Mutations in a nanobody designed against dTTP/UTP pyrophosphatase

The target is dTTP/UTP pyrophosphatase from Halalkalibacterium halodurans.

Target sequence: MKPLILASGSPRRKQLLEQMNVPFTVCKSTIDETFDPTFPPDEVVQQLARQKAQDVAKKHEDSFILAADTIVVFQGRILGKPATEQEARQMLSQLSDQSHEVLTGVALLHQGQVETFVETTEVRFWPLTDTEIETYLQTGEPFDKAGAYGIQGLGAYLVKELKGDYYNVVGLPLSRTVRALKVHGFSTRF

Starting nanobody, numbered sequentially along the chain: EVQLVESGGGVVQPGGSLRLSCAASGFTIGDYLLYWYRQAAGIERELIASITKAGNTYYVDSVKGRFTISRDNSENTMYLQMNSLRAEDTGLYYCAAGEPKRIAFIYIVEIKYWGQGTLVTVSS

Backbone model:
Amino acid sequence: MKPLILASGSPRRKQLLEQMNVPFTVCKSTIDETFDPTFPPDEVVQQLARQKAQDVAKKHEDSFILAADTIVVFQGRILGKPATEQEARQMLSQLSDQSHEVLTGVALLHQGQVETFVETTEVRFWPLTDTEIETYLQTGEPFDKAGAYGIQGLGAYLVKELKGDYYNVVGLPLSRTVRALKVHGFSTRF
Amino acid sequence: EVQLVESGGGVVQPGGSLRLSCAASGFTIGDYLLYWYRQAAGIERELIASITKAGNTYYVDSVKGRFTISRDNSENTMYLQMNSLRAEDTGLYYCAAGEPKRIAFIYIVEIKYWGQGTLVTVSS
């Protein structure tokens, strides 16, 4: 049996799979990740995850391929990564005392068969003062993350509550993904 | 001269088929997201199908399974194959080309070019 290939360059997804003692190797996809924001967000993440898995599968025909894509949705619209400090400040101000959704699309591919699913987690922020926002911006954490925050690091301070899977917010709905791997014949410890 | 020109509209009986074409000139469709919109009399123009640069497609529920959008970048043309047509499909069909755009931190699509429309009439 060929090992699992993680079709993602995300250090967070790598760490999550390592946490579950799932043996794997990494092979990043090289697709154009342009998406159509007029599509429903759940379709967007599934399509991107599928494309990444299919791209990597071209070089690894017998392997199990796992790909994922994560987006932040606020009031029905997909939020990107902040391009500037001002954008990050605006994002955090908009999310302050509000709920938003984190969606991760997962694609599992083996022997030409692909399955996709989407996991959604609702995230509620505390009301944030201007000082709290400025302090978080100075950490540098916001600038490579959709929604201008990361829940694993210092961004934990921003989050009041979650409804759903925490690991989904990190970047991979871990337990659901491992269970899906078992259904598709990948041998896991569990 | 930059334009999109639709063709292939006409009168068809319920259950019939039509194939619409949208030919671009003055720009390369390969660089764009492509759309078909439909406008029935007295109603706002509605998106019915879209296709990305990578070939991923989206359809509204009312046409899913009956309509197929495709693109031929070598011919600089987009198509809409319409099968199992219903009276409700009657209207002006517009093609459009757009690109993702970011306003502040939100992704939207900016339509850059619109066609003039081609009439489809489904009647017994």
């Amino acid at each position: 049996m060929k090992p699992l290939i993680l079709a993602s360059g995300s250090p967070r997804r790598k760490q999550l799979l390592e946490q579950m003692n799932v043996p794997f190797t990494v092979c990043k996809s090289t697709i154009d990740e342009t998406f159509d924001p007029t599509f429903p967000p759940d379709e967007v993440v599934q399509q991107l995850a599928r494309q990444k898995a299919q791209d990597v599968a071209k070089k690894h025909e017998d392997s199990f391929i796992l790909a994922a894509d994560t987006i932040v949705v606020f009031q029905g619209r997909i939020l990107g990564k902040p391009a500037t400090e001002q954008e990050a400040r605006q994002m955090l101000s908009q999310l302050s005392d509000q709920s938003h959704e984190v969606l991760t699309g997962v694609a599992l591919l083996h022997q030409g068969q692909v399955e996709t699913f989407v996991e959604t987690t609702e995230v509620r922020f505390w009301p944030l003062t201007d000082t709290e926002i400025e302090t978080y911006l100075q950490t540098g954490e916001p600038f490579d993350k959709a929604g201008a925050y990361g829940i694993q690091g210092l961004g934990a301070y921003l989050v009041k509550e979650l409804k759903g899977d925490y690991y989904n917010v990190v970047g991979l709905p871990l337990s659901r993904t491992v269970r899906a791997l078992k259904v598709h014949g990948f041998s896991t410890r569990f | 001269e930059v334009q999109l020109v639709e063709s292939g509209g006409g009168v068809v009986q319920p259950g019939g088929s039509l194939r619409l074409s949208c030919a671009a000139s003055g720009f390369t469709i390969g660089d764009y997201l492509l759309y078909w919109y439909r406008q029935a009399a007295g109603i706002e123009r509605e998106l019915i199908a879209s296709i990305t640069k990578a070939g991923n497609t989206y359809y509204v529920d009312s046409v899913k399974g009956r309509f197929t959008i495709s693109r031929d970048n070598s011919e600089n043309t987009m198509y809409l194959q319409m099968n199992s047509l219903r009276a409700e499909d009657t209207g002006l069909y517009y093609c459009a080309a757009g690109e993702p755009k970011r306003i502040a931190f939100i992704y939207i699509v900016e339509i850059k070019y619109w066609g003039q429309g081609t009439l489809v009439t489904v009647s017994s």

All structures and changes in binding described here are computed, not measured.

The first mutant changes binder Ile108 to Thr in CDR3, where the isoleucine only grazes target Pro37. With this mutation, the binder is predicted to bind much as before. Threonine is just as marginal a neighbor of Pro37, and the starting design remains the parent, the best design so far and the basis of the next mutant.

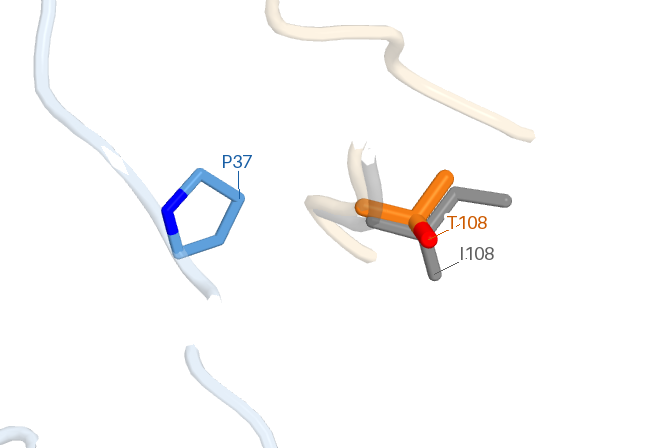
Ile108 to Thr beside target Pro37, with the old side chain in gray, the new one in orange and the target in blue. Each close-up shows one of several predicted models, with close polar atoms joined by dashes; the discussion ignores those that don't recur across predictions.

Binder Pro100, a CDR3 residue resting on target Thr34, is changed to Leu. The model suggests that this enhances recognition of the target. Leucine lies against target Pro37 instead. Elsewhere, binder Leu47 and Ser50 meet target Phe39, binder Thr52 meets target Phe35, and binder Tyr58 leaves target Pro40. A longer, less constrained hydrophobic residue may let the binder settle better on this loop. The mutant becomes the parent.

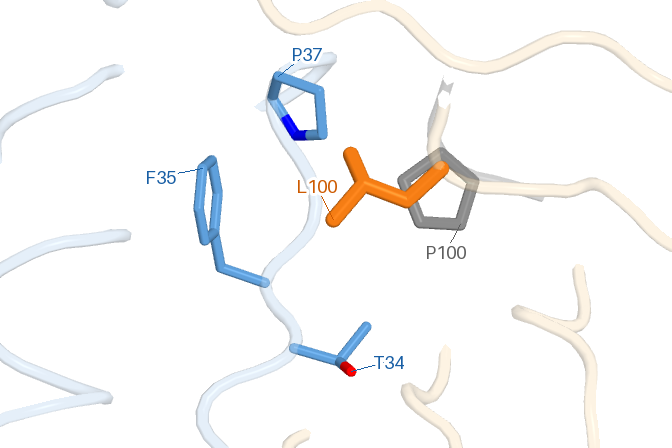
Pro100 to Leu, with target Thr34, Phe35 and Pro37.

Binder Ile108 to Thr is tried again with Leu100 in place, the isoleucine still at the fringe of target Pro37. Predicted affinity roughly matches that of the parent. Threonine again makes little contact, suggesting that this side chain contributes little in either background, and Ile108 stays.

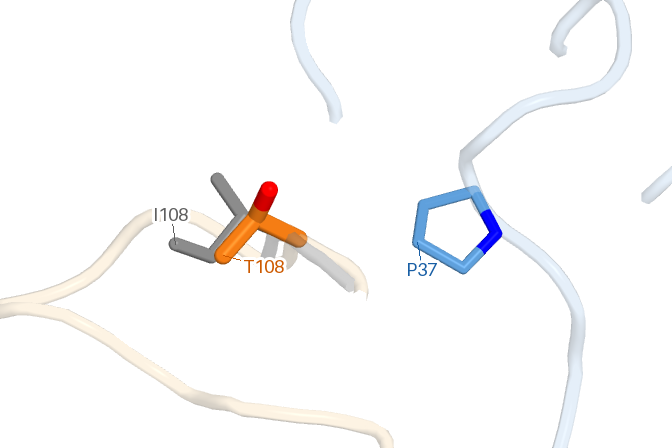
Ile108 to Thr, with target Pro37.

In CDR2, binder Thr52, which sits against target Phe35, is changed to Tyr. The predicted result is poorer binding. Tyrosine reaches target Thr34, Phe35 and Asp36 and forms a hydrogen bond to the Phe35 backbone, so the contacts do not explain the loss. The large ring may be hard to accommodate, and Thr52 is retained.

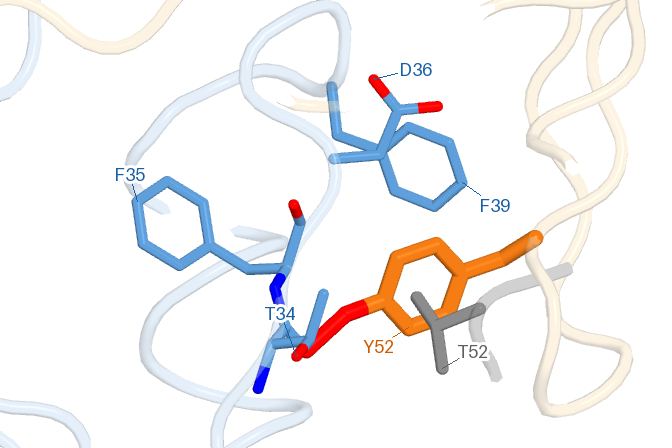
Thr52 to Tyr, with target Thr34, Phe35, Asp36 and Phe39.

Binder Thr57, a CDR2 residue that just brushes target Gln47, is changed to Tyr. For this mutant, binding is expected to persist essentially unchanged. Despite its size, tyrosine engages Gln47 no more than threonine does, probably because the position lies at the edge of the interface. The parent is kept.

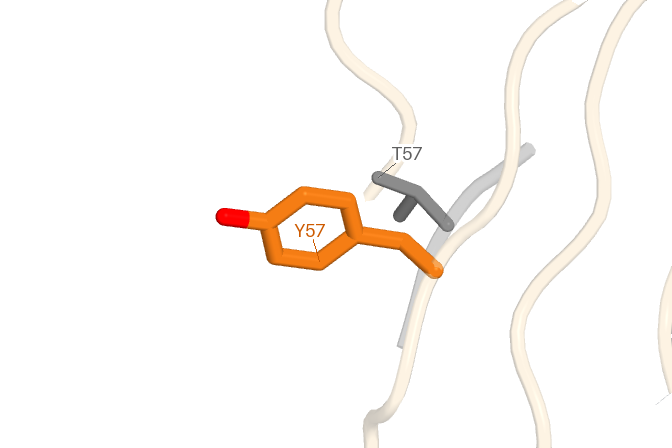
Thr57 to Tyr, with no target residue near enough to be drawn.

Binder Asn56, which lies against target Gln47 from CDR2, is changed to Pro. Relative to the parent, this seems to leave modelled complex formation unaffected. Proline contacts target Gln51 instead, a turn further along the same helix, so one contact may simply replace another. The mutation is not carried forward.

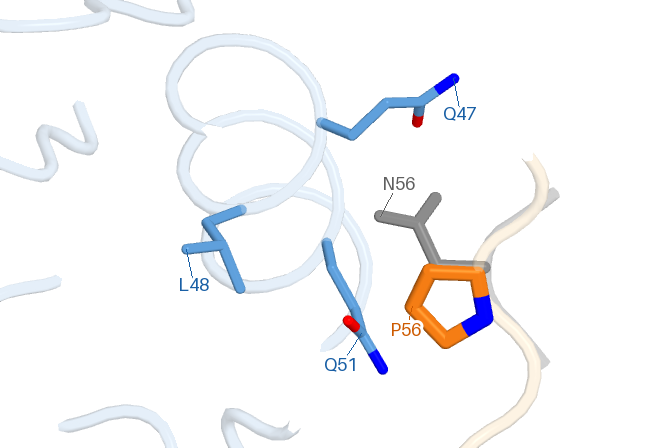
Asn56 to Pro, with target Gln47, Leu48 and Gln51.

The next mutant combines binder Leu33 to Ile in CDR1 with Arg102 to Trp and Val109 to Trp in CDR3. In the parent, Leu33 touches target Asp36, and Val109 rests on target Pro37 and Thr38. Arg102 forms a salt bridge with target Glu87 and a hydrogen bond to the backbone of target Lys81. With these mutations, the binder is predicted to bind far less avidly. The model cannot place it reliably, so its new contacts are unknown. Removing the charge that pairs with Glu87 and crowding the Pro37 loop are both plausible causes, but no single mutation can be blamed. All three are discarded.

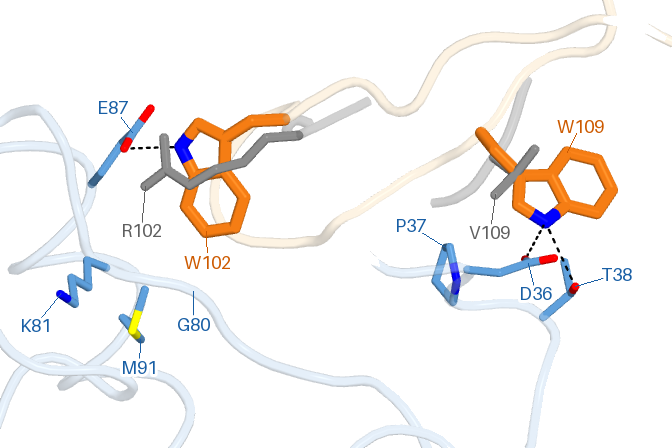
Arg102 to Trp and Val109 to Trp, with target residues including Pro37, Thr38, Lys81 and Glu87.

Binder Tyr58 in CDR2 is changed to Glu. The tyrosine spreads across target Asp36, Phe39, Glu43, Val44 and Gln47. The model suggests that the mutation severely hinders recognition. Glutamate keeps only the packing against Phe39 and brings its negative charge close to target Glu43. Repulsion, perhaps compounded by the lost packing, likely outweighs a new hydrogen bond between binder Asn56 and target Gln51. The parent is unchanged.

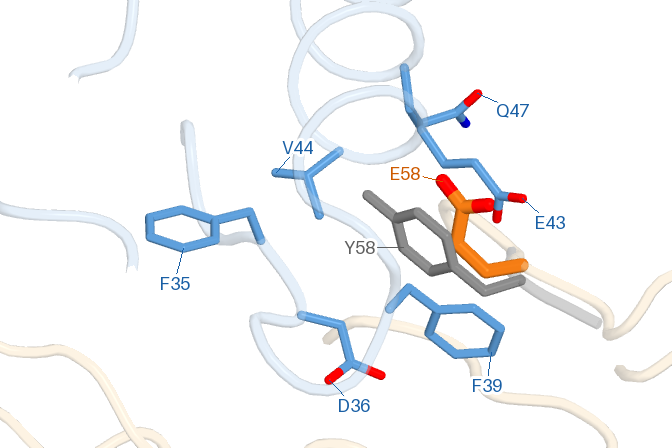
Tyr58 to Glu, with target Phe35, Asp36, Phe39, Glu43, Val44 and Gln47.

Binder Leu100, in contact with target Pro37, is changed to Val. Computed affinity is about level with the parent's. Valine still reaches Pro37, although binder Ser50 loses touch with target Phe39. A smaller aliphatic side chain apparently suffices for the proline contact without adding anything, and the mutation is set aside.

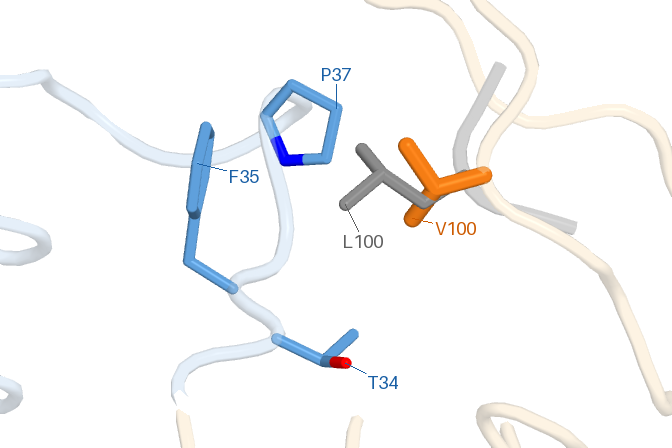
Leu100 to Val, with target Thr34, Phe35 and Pro37.

Binder Asn56, still against target Gln47, is changed to Ser. On balance, predicted binding is unaffected. Serine only skims target Gln47 and Gln51. Binder Leu100 gains contact with target Thr34, while binder Leu33 and Ser50 part from target Asp36 and Phe39, respectively. Together with the proline result, this suggests that little depends on the side chain at position 56. Asn56 stays.

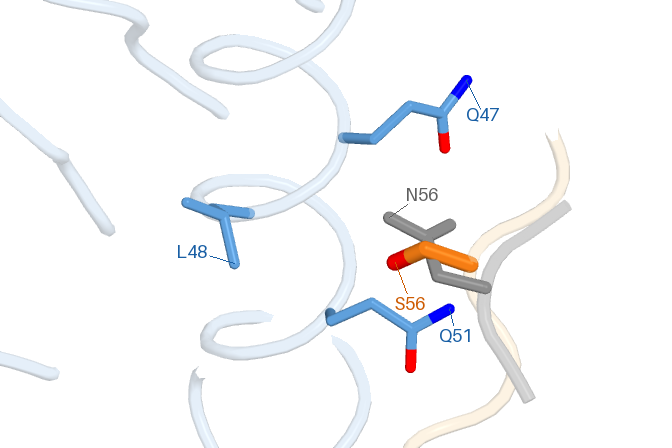
Asn56 to Ser, with target Gln47, Leu48 and Gln51.

Binder Val109, seated on target Pro37 and Thr38, is changed to Phe. For this mutant, modelled binding deteriorates sharply. No dependable arrangement of the complex emerges, leaving no contacts to inspect. The space beside the target loop is probably too tight for an aromatic ring, which would also fit the triple mutant carrying Trp109. Valine is retained.

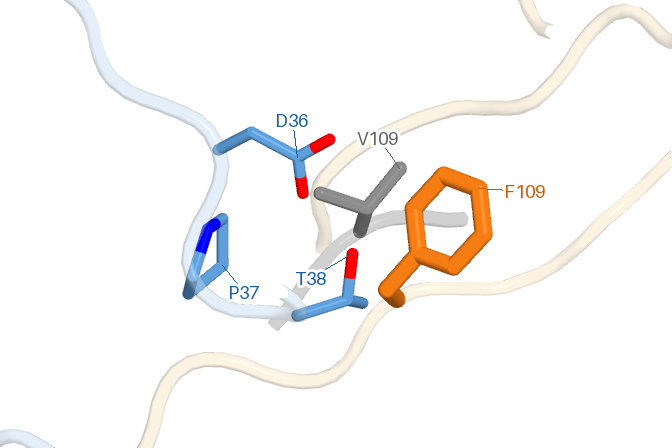
Val109 to Phe, with target Asp36, Pro37 and Thr38.

In CDR3, binder Ala104, in glancing contact with target Glu87 and Gln90, is changed to Gly. Relative to the parent, complex formation seems unaltered in the model. Glycine keeps only a faint contact with Glu87, and binder Ser50 moves off target Phe39. The alanine methyl group appears dispensable, but removing it brings no gain and the parent stands.

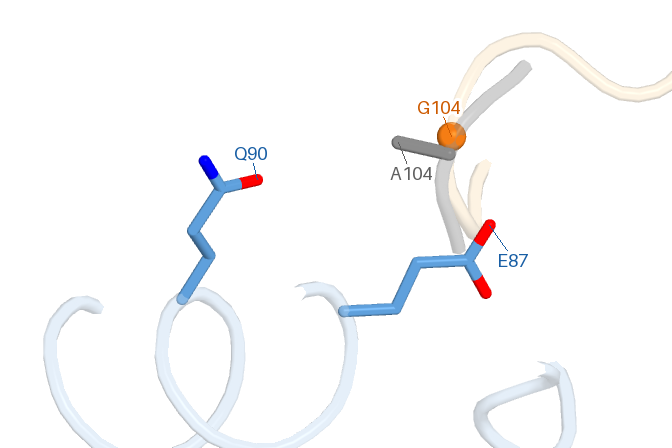
Ala104 to Gly, with target Glu87 and Gln90.

Binder Leu100, resting on target Pro37, is changed to Phe. With this mutation, the binder is expected to bind more avidly. The ring covers target Thr34 and Phe35 as well as Pro37, while binder Ser50 and Val109 give up contact with target Phe39 and Thr38, respectively. Broader hydrophobic coverage of the loop likely accounts for the gain, and this mutant becomes the parent.

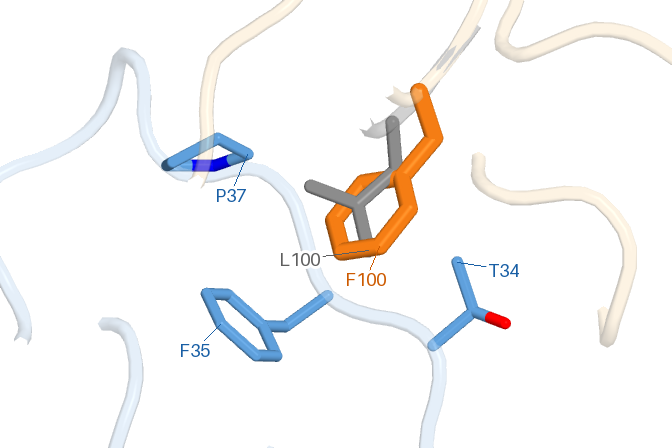
Leu100 to Phe, with target Thr34, Phe35 and Pro37.

The next mutant combines binder Tyr58 to Asp with Phe105 to Tyr and Tyr107 to Gly, the latter two in CDR3. In this parent, Tyr58 touches target Phe35, Asp36, Phe39, Glu43, Val44 and Gln47. Binder Phe105 sits among target Leu79, Gln90, Met91 and Gln94, with its backbone hydrogen-bonded to that of target Gly80. Binder Tyr107 bridges two target loops through Phe35, Pro37, Ile78 and Gly80. The model suggests that the combination greatly hinders recognition, and it finds no trustworthy binding geometry. Aspartate may repel target Glu43, the added hydroxyl may suit the Leu79 and Met91 surface poorly, and glycine removes the bridging ring. These effects cannot be separated, and none of the mutations is kept.

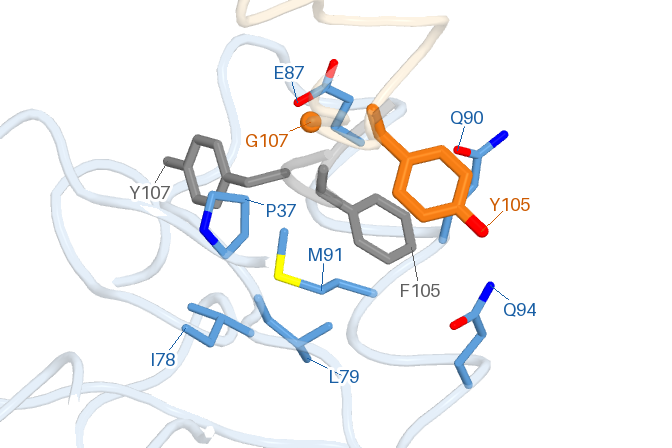
Phe105 to Tyr and Tyr107 to Gly, with the mutant superimposed on the parent's pose near target Pro37, Ile78, Leu79, Gln90, Met91 and Gln94.

Another mutant combines binder Tyr58 to Arg, Phe100 to Leu and Ile103 to Asp. Tyr58 covers the same target patch, including acidic Asp36 and Glu43. Phe100 spans target Thr34, Phe35 and Pro37, and Ile103 in CDR3 has no consistent contact with the target. Predicted affinity rises greatly relative to the parent, and all three mutations are kept.

Binder Arg58 lies against target Phe39 and Pro40, Leu100 keeps the partners that phenylalanine had, and Asp103 makes no lasting contact. Binder Ser50 and Thr52 now meet target Phe39, and binder Lys53 forms a salt bridge with target Asp32, as in the starting design. Binder Leu47 leaves target Phe39, Thr52 leaves target Thr34, and Ser50 loses a hydrogen bond to target Asp36. A positive charge at position 58 may suit the acidic surroundings, consistent with the glutamate result, although no salt bridge to Glu43 appears. Arg58 is never tested alone, so the gain belongs to the combination.

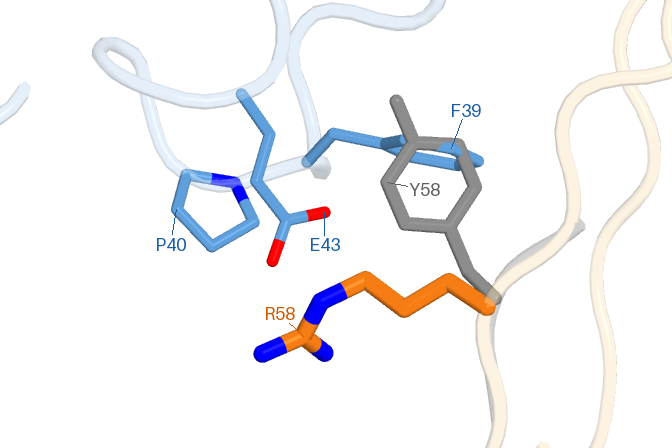
Tyr58 to Arg, with the parent superimposed on the mutant's pose near target Phe39, Pro40 and Glu43.

This mutant is the best design overall. It differs from the start by Tyr58 to Arg, Pro100 to Leu and Ile103 to Asp, has a confidently modelled interface, and is predicted to bind far better than the starting nanobody.

Final sequence: EVQLVESGGGVVQPGGSLRLSCAASGFTIGDYLLYWYRQAAGIERELIASITKAGNTRYVDSVKGRFTISRDNSENTMYLQMNSLRAEDTGLYYCAAGELKRDAFIYIVEIKYWGQGTLVTVSS

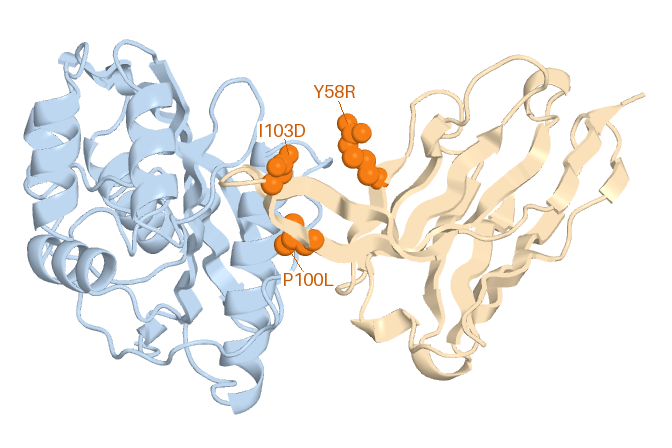
The whole final complex, with the target in pale blue, the binder in pale orange and the side chains that differ from the start as orange spheres.

The predictions favor a binder that covers the target loop from Asp32 to Pro40 with well-fitted nonpolar groups and gives its acids polar partners. Binder position 100 wants a hydrophobic side chain that reaches target Pro37. Leucine and valine are comparable, phenylalanine is better as a single mutation, and leucine serves in the best combination. Small side chains are favored at binder Thr52 and Val109. Position 58 accepts tyrosine and carries arginine in the best design, together with Asp103.

Other contacts appear in both the starting and final interfaces, though none is tested alone. Binder Lys53 pairs with target Asp32, binder Leu33 and Tyr35 meet target Asp36, and binder Arg102 pairs with target Glu87. Binder Phe105, Ile106 and Tyr107 lay hydrophobic side chains along target Arg77 to Gly80, supported by backbone hydrogen bonding. The predictions favor keeping these, and disfavor an acid at binder position 58 or an aromatic ring at 52 or 109. The substitutions tried at binder positions 56, 57, 104 and 108 make little predicted difference.